User: Which surface of the toxin HicA, from Micrococcales, does this nanobody cover?

Target: MKQREVERFLEASGWRLLREKGPHNVWGSPDGTQVIAIPRHGTVSPGVVTQIIKAQPGSPASWR

Starting nanobody: QVQLQESGGGLVQAGGSLRLSCKASGIISSIDSMTWYRQAPGKERELVALIKIRGGGGTVDSVKGRFTISRDNVQNTVYLEMNNLKPEDTAVYYCNAYDKVTDEEYWGQGTQVTVSS

Predicted complex (target, then binder):
């Protein structure tokens, strides 16, 4: 899965980009309680995708 | 130049609690965010929590409801309060600070957290 695809979903769901340094972008949840690290440049692992699915309802069914 | 000093690690039984501290000193006026990472033996270092100095942040899902990140602006110290600890939380915990003006990261030496069953 590509970085841009997951980050578009996070942005559309109200997440905020908190840090753009190094190999990962860090996003914060709309309620201010959670963060997720997304690898910059390249493929997002199934483990990271699972974290997003657990943290944010409404992800595409194809991500599972 | 930024120096980070972690403290508060140790050995604790499962279900127990610890509070980690990371004190920032030196030229800290342009620090944008501070972060806790952890690394267990044989594993890659992973994000645990981030706090922005001007607000925002949180923890990763795997420690949700158990860990809390907070900051004391007067002491320039970030805390990680860890409750209901589990053996899988065993790791060296590292503090990290990001300076948005120089675009540099700074790391502490790490503090060991060991959770016995």
């Amino acid at each position: 899965m590509k970085q841009r695809e997951v980050e578009r979903f996070l942005e559309a769901s109200g997440w905020r980009l908190l840090r753009e340094k190094g190999p990962h972008n860090v996003w914060g949840s709309p309620d201010g309680t959670q963060v997720i690290a997304i690898p910059r440049h390249g493929t997002v692992s199934p483990g990271v995708v699972t974290q997003i699915i657990k943290a944010q309802p409404g992800s595409p069914a194809s991500w599972r | 130049q930024v120096q980070l000093q972690e403290s508060g690690g140790g050995l604790v039984q499962a279900g127990g609690s610890l509070r980690l501290s990371c004190k920032a000193s030196g030229i800290i006026s342009s620090i944008d965010s501070m972060t806790w990472y952890r690394q267990a033996p044989g594993k890659e270092r992973e994000l645990v929590a981030l706090i922005k100095i001007r607000g925002g942040g949180g923890t990763v899902d795997s420690v949700k409801g158990r860990f809390t990140i907070s900051r004391d602006n007067v002491q320039n110290t970030v805390y990680l309060e860890m409750n209901n600890l589990k053996p899988e939380d065993t790791a060296v915990y590292y503090c990290n600070a990001y300076d948005k003006v120089t675009d540099e990261e700074y790391w502490g030496q790490g503090t060991q957290v060991t959770v016995s069953s």

Model: It covers target strands carrying L18, R19, V26 and V35, plus loop residues K21 and T33. Numbering is sequential along each chain, not by an antibody scheme. Every structure and binding outcome here comes from computational prediction, not measurement.

User: Each round mutates the baseline, meaning the best nanobody so far. Does T59F with Y98D undermine what it already does well?

Model: Yes, predicted binding suffers badly, and no reliable pose emerges. In the baseline, T59 in CDR2 pairs its backbone with target T33 and V35, while Y98 in CDR3 rests against target R19 and K21. Losing that aromatic ring may matter, but the two effects can't be separated.

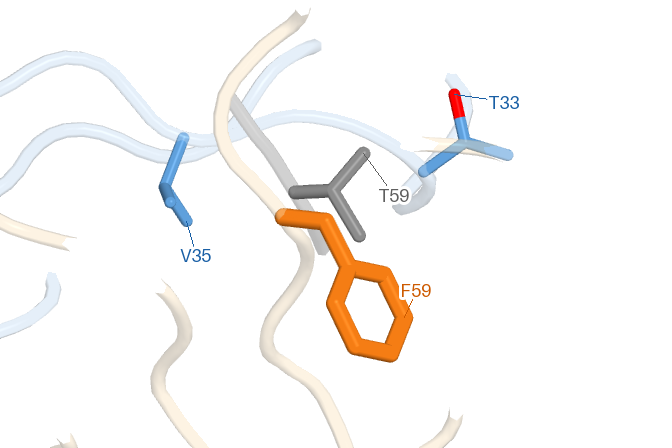
T59F with target T33 and V35, showing the old side chain in gray, the new in orange and target residues in blue. Throughout, dashed lines are the polar contacts of just the one model drawn; the text follows the consensus of the predictions, so the two can differ.

User: How's binding affected by K52W, T59Q and Y98W?

Model: Very negatively, by prediction. Binder K52 normally lies against target L18 and hydrogen-bonds to its backbone. Two tryptophans might crowd the target's L18 to K21 stretch, and glutamine might disturb the backbone pairing, but the variant's placement is too uncertain to tell.

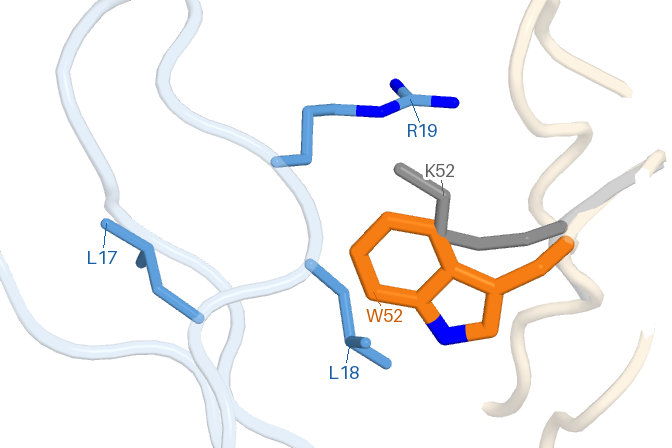
K52W laid onto the baseline pose, with target L17, L18 and R19.

User: I need a binder at least as good as the baseline. Does S33N with L50V and D103G clear that bar?

Model: No, it is predicted to fall far short, with no dependable pose. Baseline S33 hydrogen-bonds to target R19, binder L50 sits against target L18, R19 and V26, and binder D103 forms a salt bridge with target K21. Shortening the hydrophobic side chain and removing the charge could both contribute.

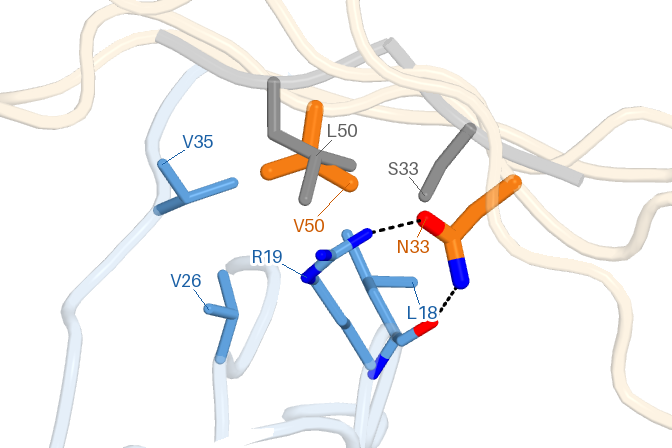
L50V and S33N with target L18, R19, V26 and V35.

User: Would a variant with K52R and G57S outcompete the baseline?

Model: No, it would be expected to lose heavily. Arginine keeps the lysine's charge but brings a broader tip to the spot beside target L18. Serine adds a side chain where glycine only grazes target L18 and G32 through V35. With no trustworthy pose, contacts don't explain so large a drop.

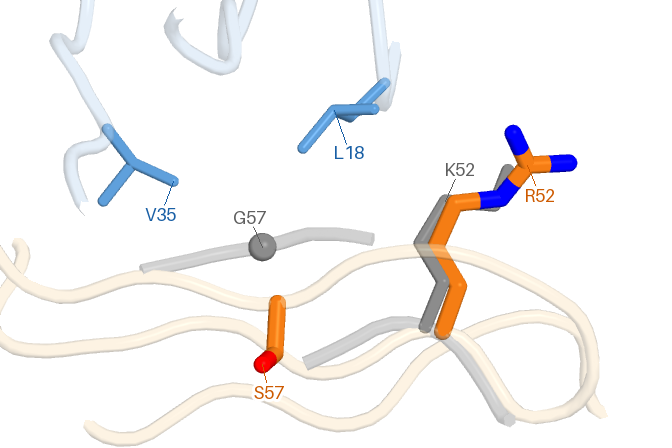
G57S and K52R with target L18 and V35.

User: What happens to binding with K52E, G57S and N96Y?

Model: It is predicted to go down. Binder E52 trades the contacts with target L18 for a salt bridge to target R16, and binder S57 stays peripheral. Binder Y96 leans on target R19 and P23, replacing asparagine's hydrogen bond to R19.

Binder Y37 gains hydrogen bonds to target R19 and H24, but binder S33 and L50 lose their hold on that arginine. The new contacts apparently don't repay the losses.

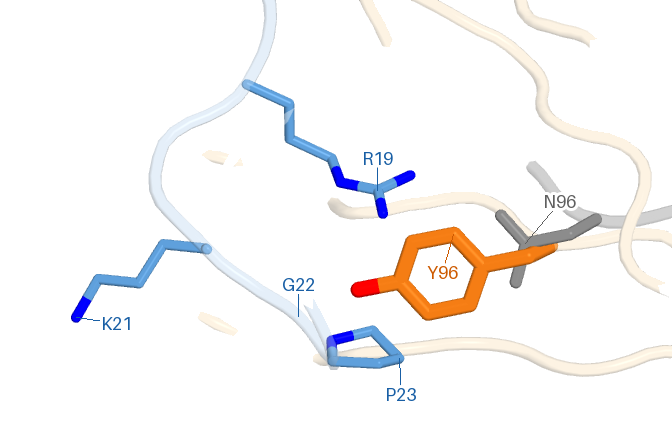
N96Y with target R19, K21, G22 and P23.

User: Up, down, or flat: binding after S33K and G58S?

Model: Sharply down in the prediction, which settles on no clear pose. Binder S33 normally hydrogen-bonds to target R19, so a lysine there plausibly meets charge repulsion. Binder G58 only skims target G32 through V35, and serine's share of the loss is unknown.

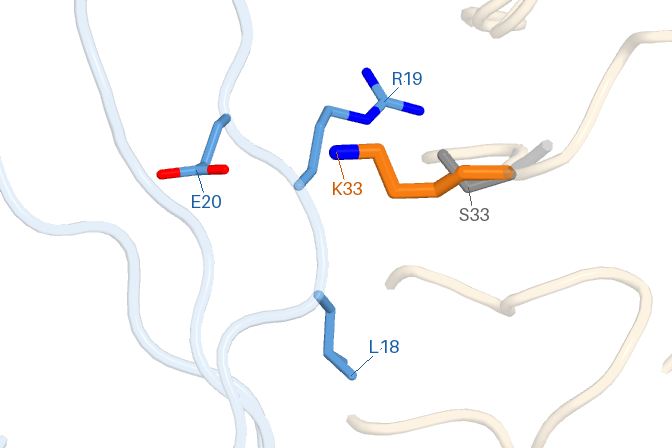
S33K laid onto the baseline pose, with target L18, R19 and E20.

User: Do D32E, M34D and G57W undermine what the baseline does well?

Model: Yes, modelled binding is far weaker, and the nanobody can't be placed reliably. All three original residues make only glancing contact with the target. The methionine at this position usually points into a nanobody's core, so a buried aspartate could unsettle CDR1. Tryptophan could also distort the glycine-rich CDR2.

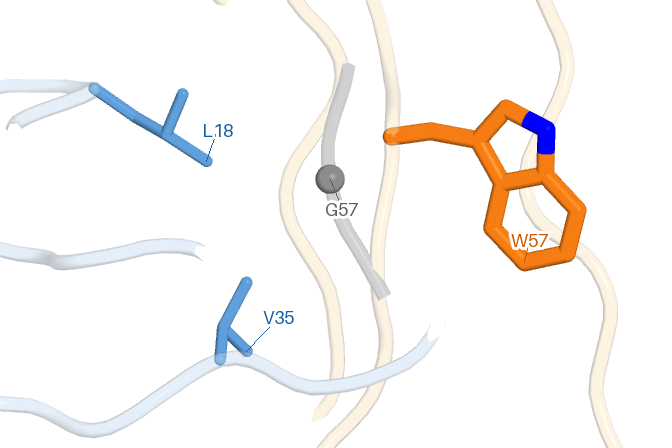
G57W with target L18 and V35.

User: How's binding affected by T35F, L50I and G58N?

Model: Negatively, by a wide predicted margin. Phenylalanine removes the hydroxyl suited to binder T35's hydrogen bond with target R19. Isoleucine reshapes the side chain facing target L18 and V26, and asparagine replaces a flexible glycine. Poor fit is plausible, though there is no credible pose to confirm it.

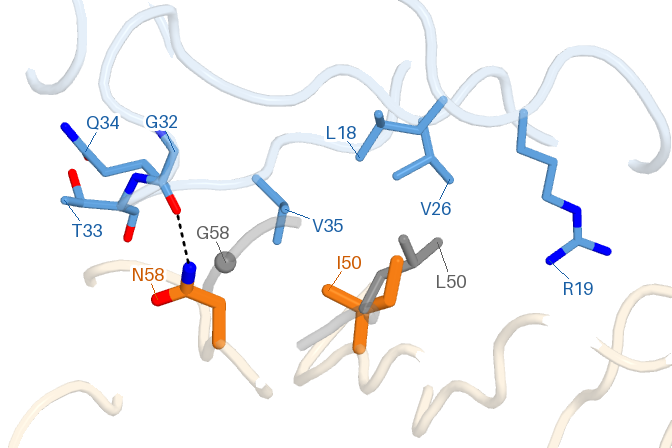
L50I and G58N with target L18, R19, V26 and G32 through V35.

User: Does S33T with I53R at least match the baseline?

Model: No, its predicted binding falls short. Binder T33 merely brushes target L18 and R19, losing serine's hydrogen bonds to R19. Threonine keeps a hydroxyl, but its extra methyl may spoil the geometry. Binder position 53 has no lasting target contact before or after, although an indirect effect is possible.

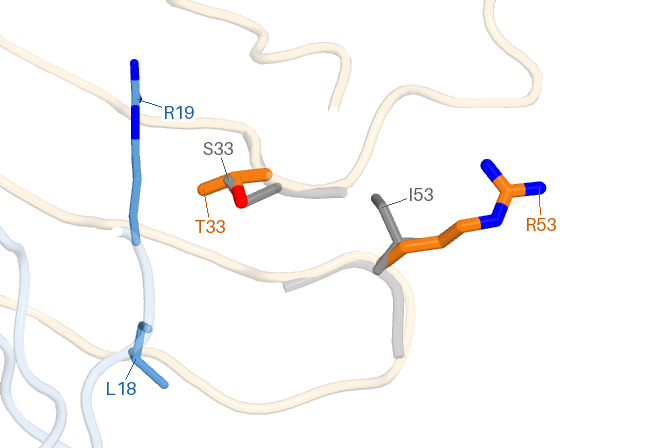
S33T and I53R with target L18 and R19.

User: Would a variant with S33G, D103P and E105V outcompete the baseline?

Model: No, it is predicted to lose by a long way, with no convincing pose. Binder D103 and E105 form salt bridges with target K21 and R19, respectively. Removing both acids along with the serine hydroxyl probably leaves those positive side chains short of partners.

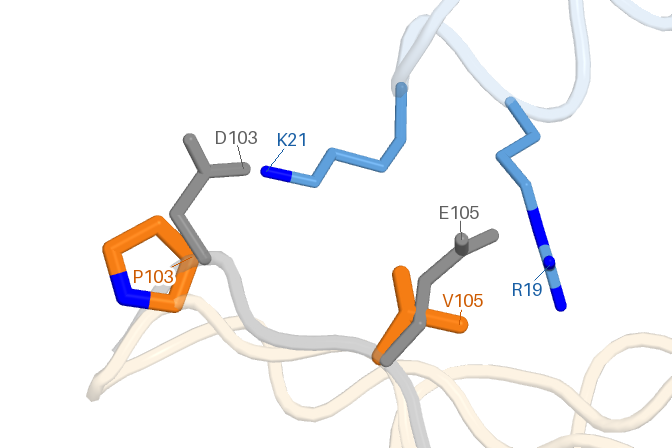
E105V and D103P laid onto the baseline pose, with target R19 and K21.

User: What happens to binding with S33H and K52V?

Model: It is predicted to go up, and both mutations enter the baseline. Binder H33 hydrogen-bonds to target R19 and also lies against it, while binder V52 still touches target L18 without lysine's hydrogen bond. Binder Y37 gains a hydrogen bond to R19 as binder T35 loses its own, and binder Y98 and D103 lose packing against target R19 and K21, respectively.

Histidine's ring may suit the flat tip of arginine, and shedding a positive charge may suit this basic surface. Neither mutation is tested alone.

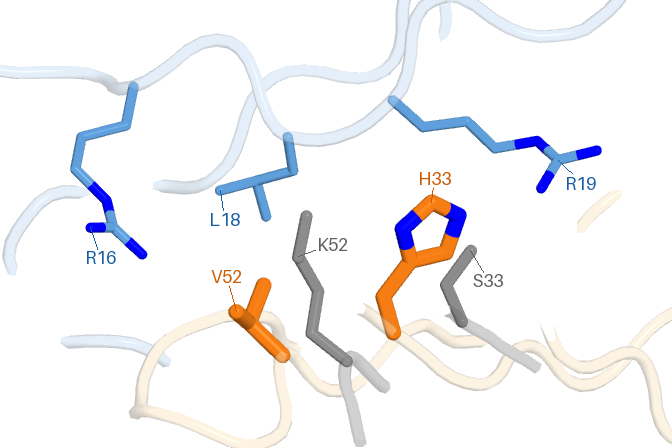
S33H and K52V with target R16, L18 and R19.

User: Up, down, or flat: binding after T35I, T59S and N96S?

Model: Far down, as computed, with the pose left unresolved. In this baseline, N96 hydrogen-bonds to target R19, which binder T35 only grazes. Changing both may disrupt the arginine's polar surroundings. Serine also favors strand conformations less than threonine, which could loosen the pairing with target T33 and V35.

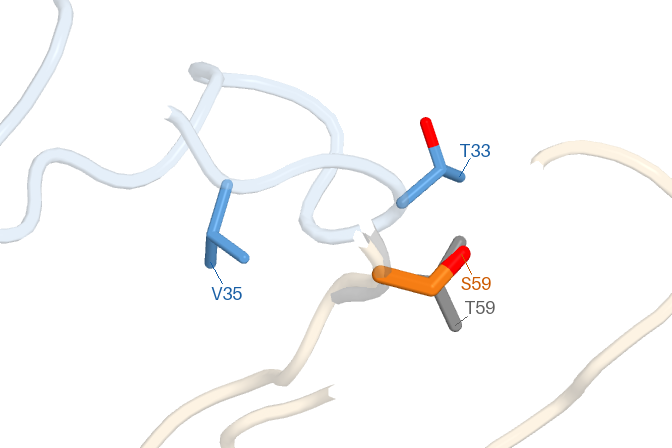
T59S laid onto the baseline pose, with target T33 and V35.

User: Do V52A, D103N and E105D undermine the baseline's strengths?

Model: No, they are predicted to build on them, and all three carry forward. Binder D105 forms salt bridges with both target R19 and K21, where glutamate bridged only R19. Binder N103 gives up its salt bridge to K21 but keeps the backbone hydrogen bond and nestles against that lysine.

Binder A52 scarcely reaches target L18, and binder Y37 and N96 lose their hydrogen bonds to target R19. A better-placed acid may outweigh those losses, though the credit belongs to the whole set.

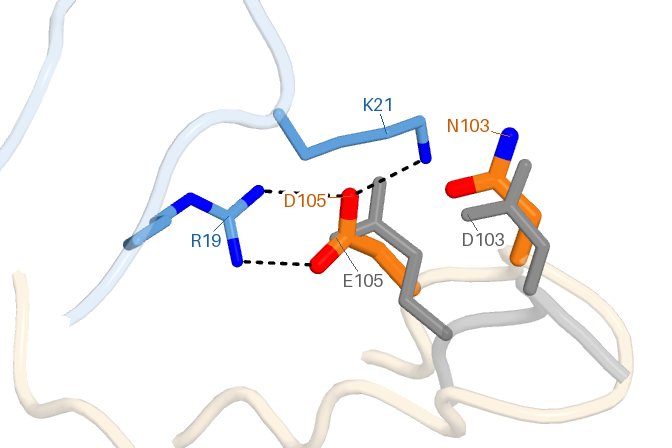
E105D and D103N with target R19 and K21.

User: How's binding affected by G58S and D105L?

Model: Very negatively in the model, which finds no firm placement. Leucine can't reproduce aspartate's salt bridges to target R19 and K21, a likely cost. However, G58S also appears in an earlier heavy loss and may contribute here.

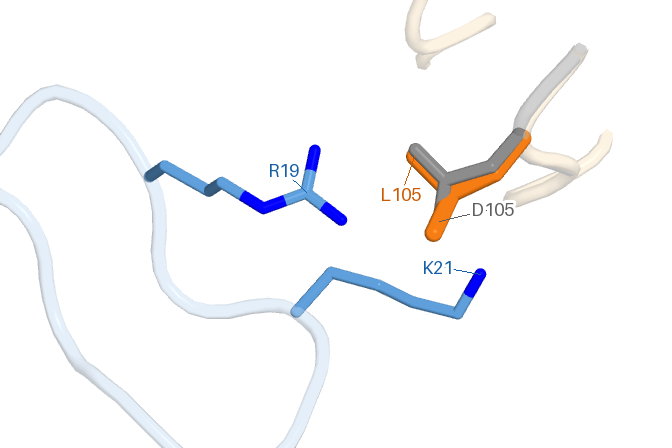
D105L laid onto the baseline pose, with target R19 and K21.

User: With the baseline as the bar, does G58N with N96R and Y98F clear it?

Model: No, predicted binding lands far below it. Binder N96 sits at the edge of target R19, so arginine could bring crowding and repulsion. Phenylalanine keeps a ring where tyrosine meets target K21 but lacks the hydroxyl, and CDR2 again loses a glycine. The pose is too doubtful to single out a cause.

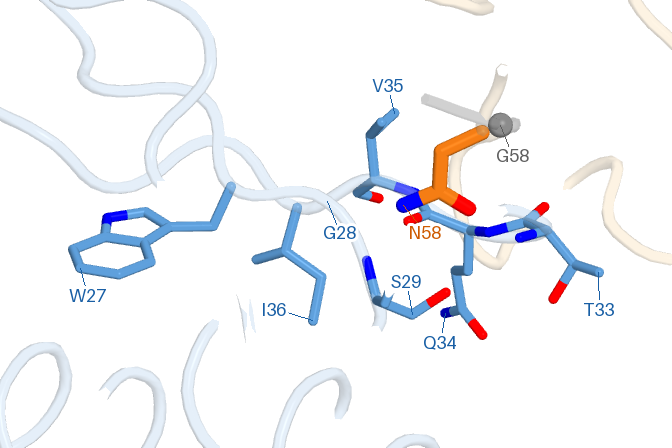
G58N laid onto the baseline pose, with target W27 through S29 and T33 through I36.

User: Would a variant with L50N, G58V and Y98K outcompete the baseline?

Model: No, it is expected to lose badly, and its contacts can't be read reliably. Asparagine puts a polar group where leucine covers target L18 and V26, lysine puts a like charge near target K21, and valine restricts the CDR2 backbone. Any of these might hurt.

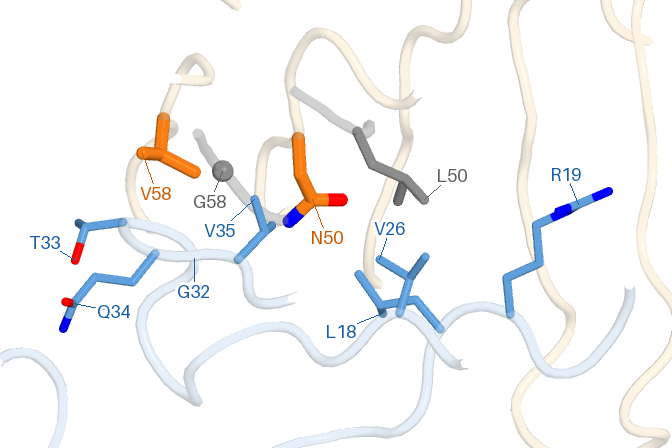
L50N and G58V with target L18, R19, V26 and G32 through V35.

User: Which design comes out best overall?

Model: The one carrying S33H, K52A, D103N and E105D. Its predicted binding is far better than the starting nanobody's, with moderate confidence in the modelled interface.

Final nanobody: QVQLQESGGGLVQAGGSLRLSCKASGIISSIDHMTWYRQAPGKERELVALIAIRGGGGTVDSVKGRFTISRDNVQNTVYLEMNNLKPEDTAVYYCNAYDKVTNEDYWGQGTQVTVSS

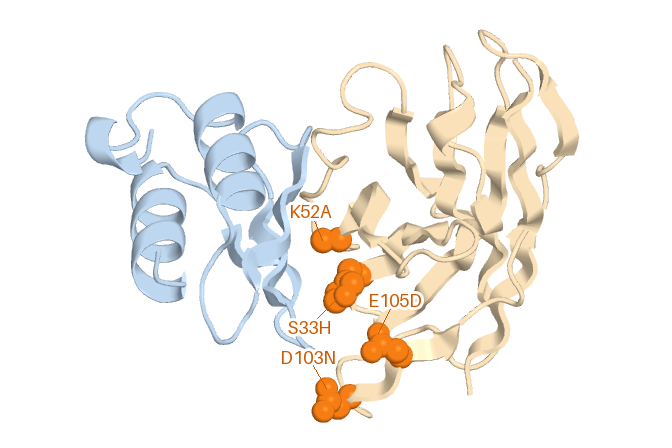
The final complex, with the target in pale blue, the binder in pale orange and side chains that differ from the start as orange spheres.

User: What does this target want from a binder?

Model: The predictions favor well-placed partners for target R19 and K21: histidine at binder 33 against the arginine, aspartate at 105 bridging both, and tyrosine at 98 and asparagine at 103 along the lysine. They also keep hydrophobic cover, with binder L50 over target L18 and V26, and framework L47 on V26. Binder position 52 can be small and neutral.

In the final model, binder G57 and T59 pair backbones with target T33, and T59 also with target V35. Binder G55 makes a backbone hydrogen bond to target R16, and binder D61 forms a salt bridge with K54 on a target helix.

Every variant altering binder L50, G57, G58, T59 or Y98 fares worse, though always alongside other mutations. With that caveat, the predictions favor preserving those residues, keeping an acid at binder 105, and avoiding new positive charge near target R19 and K21.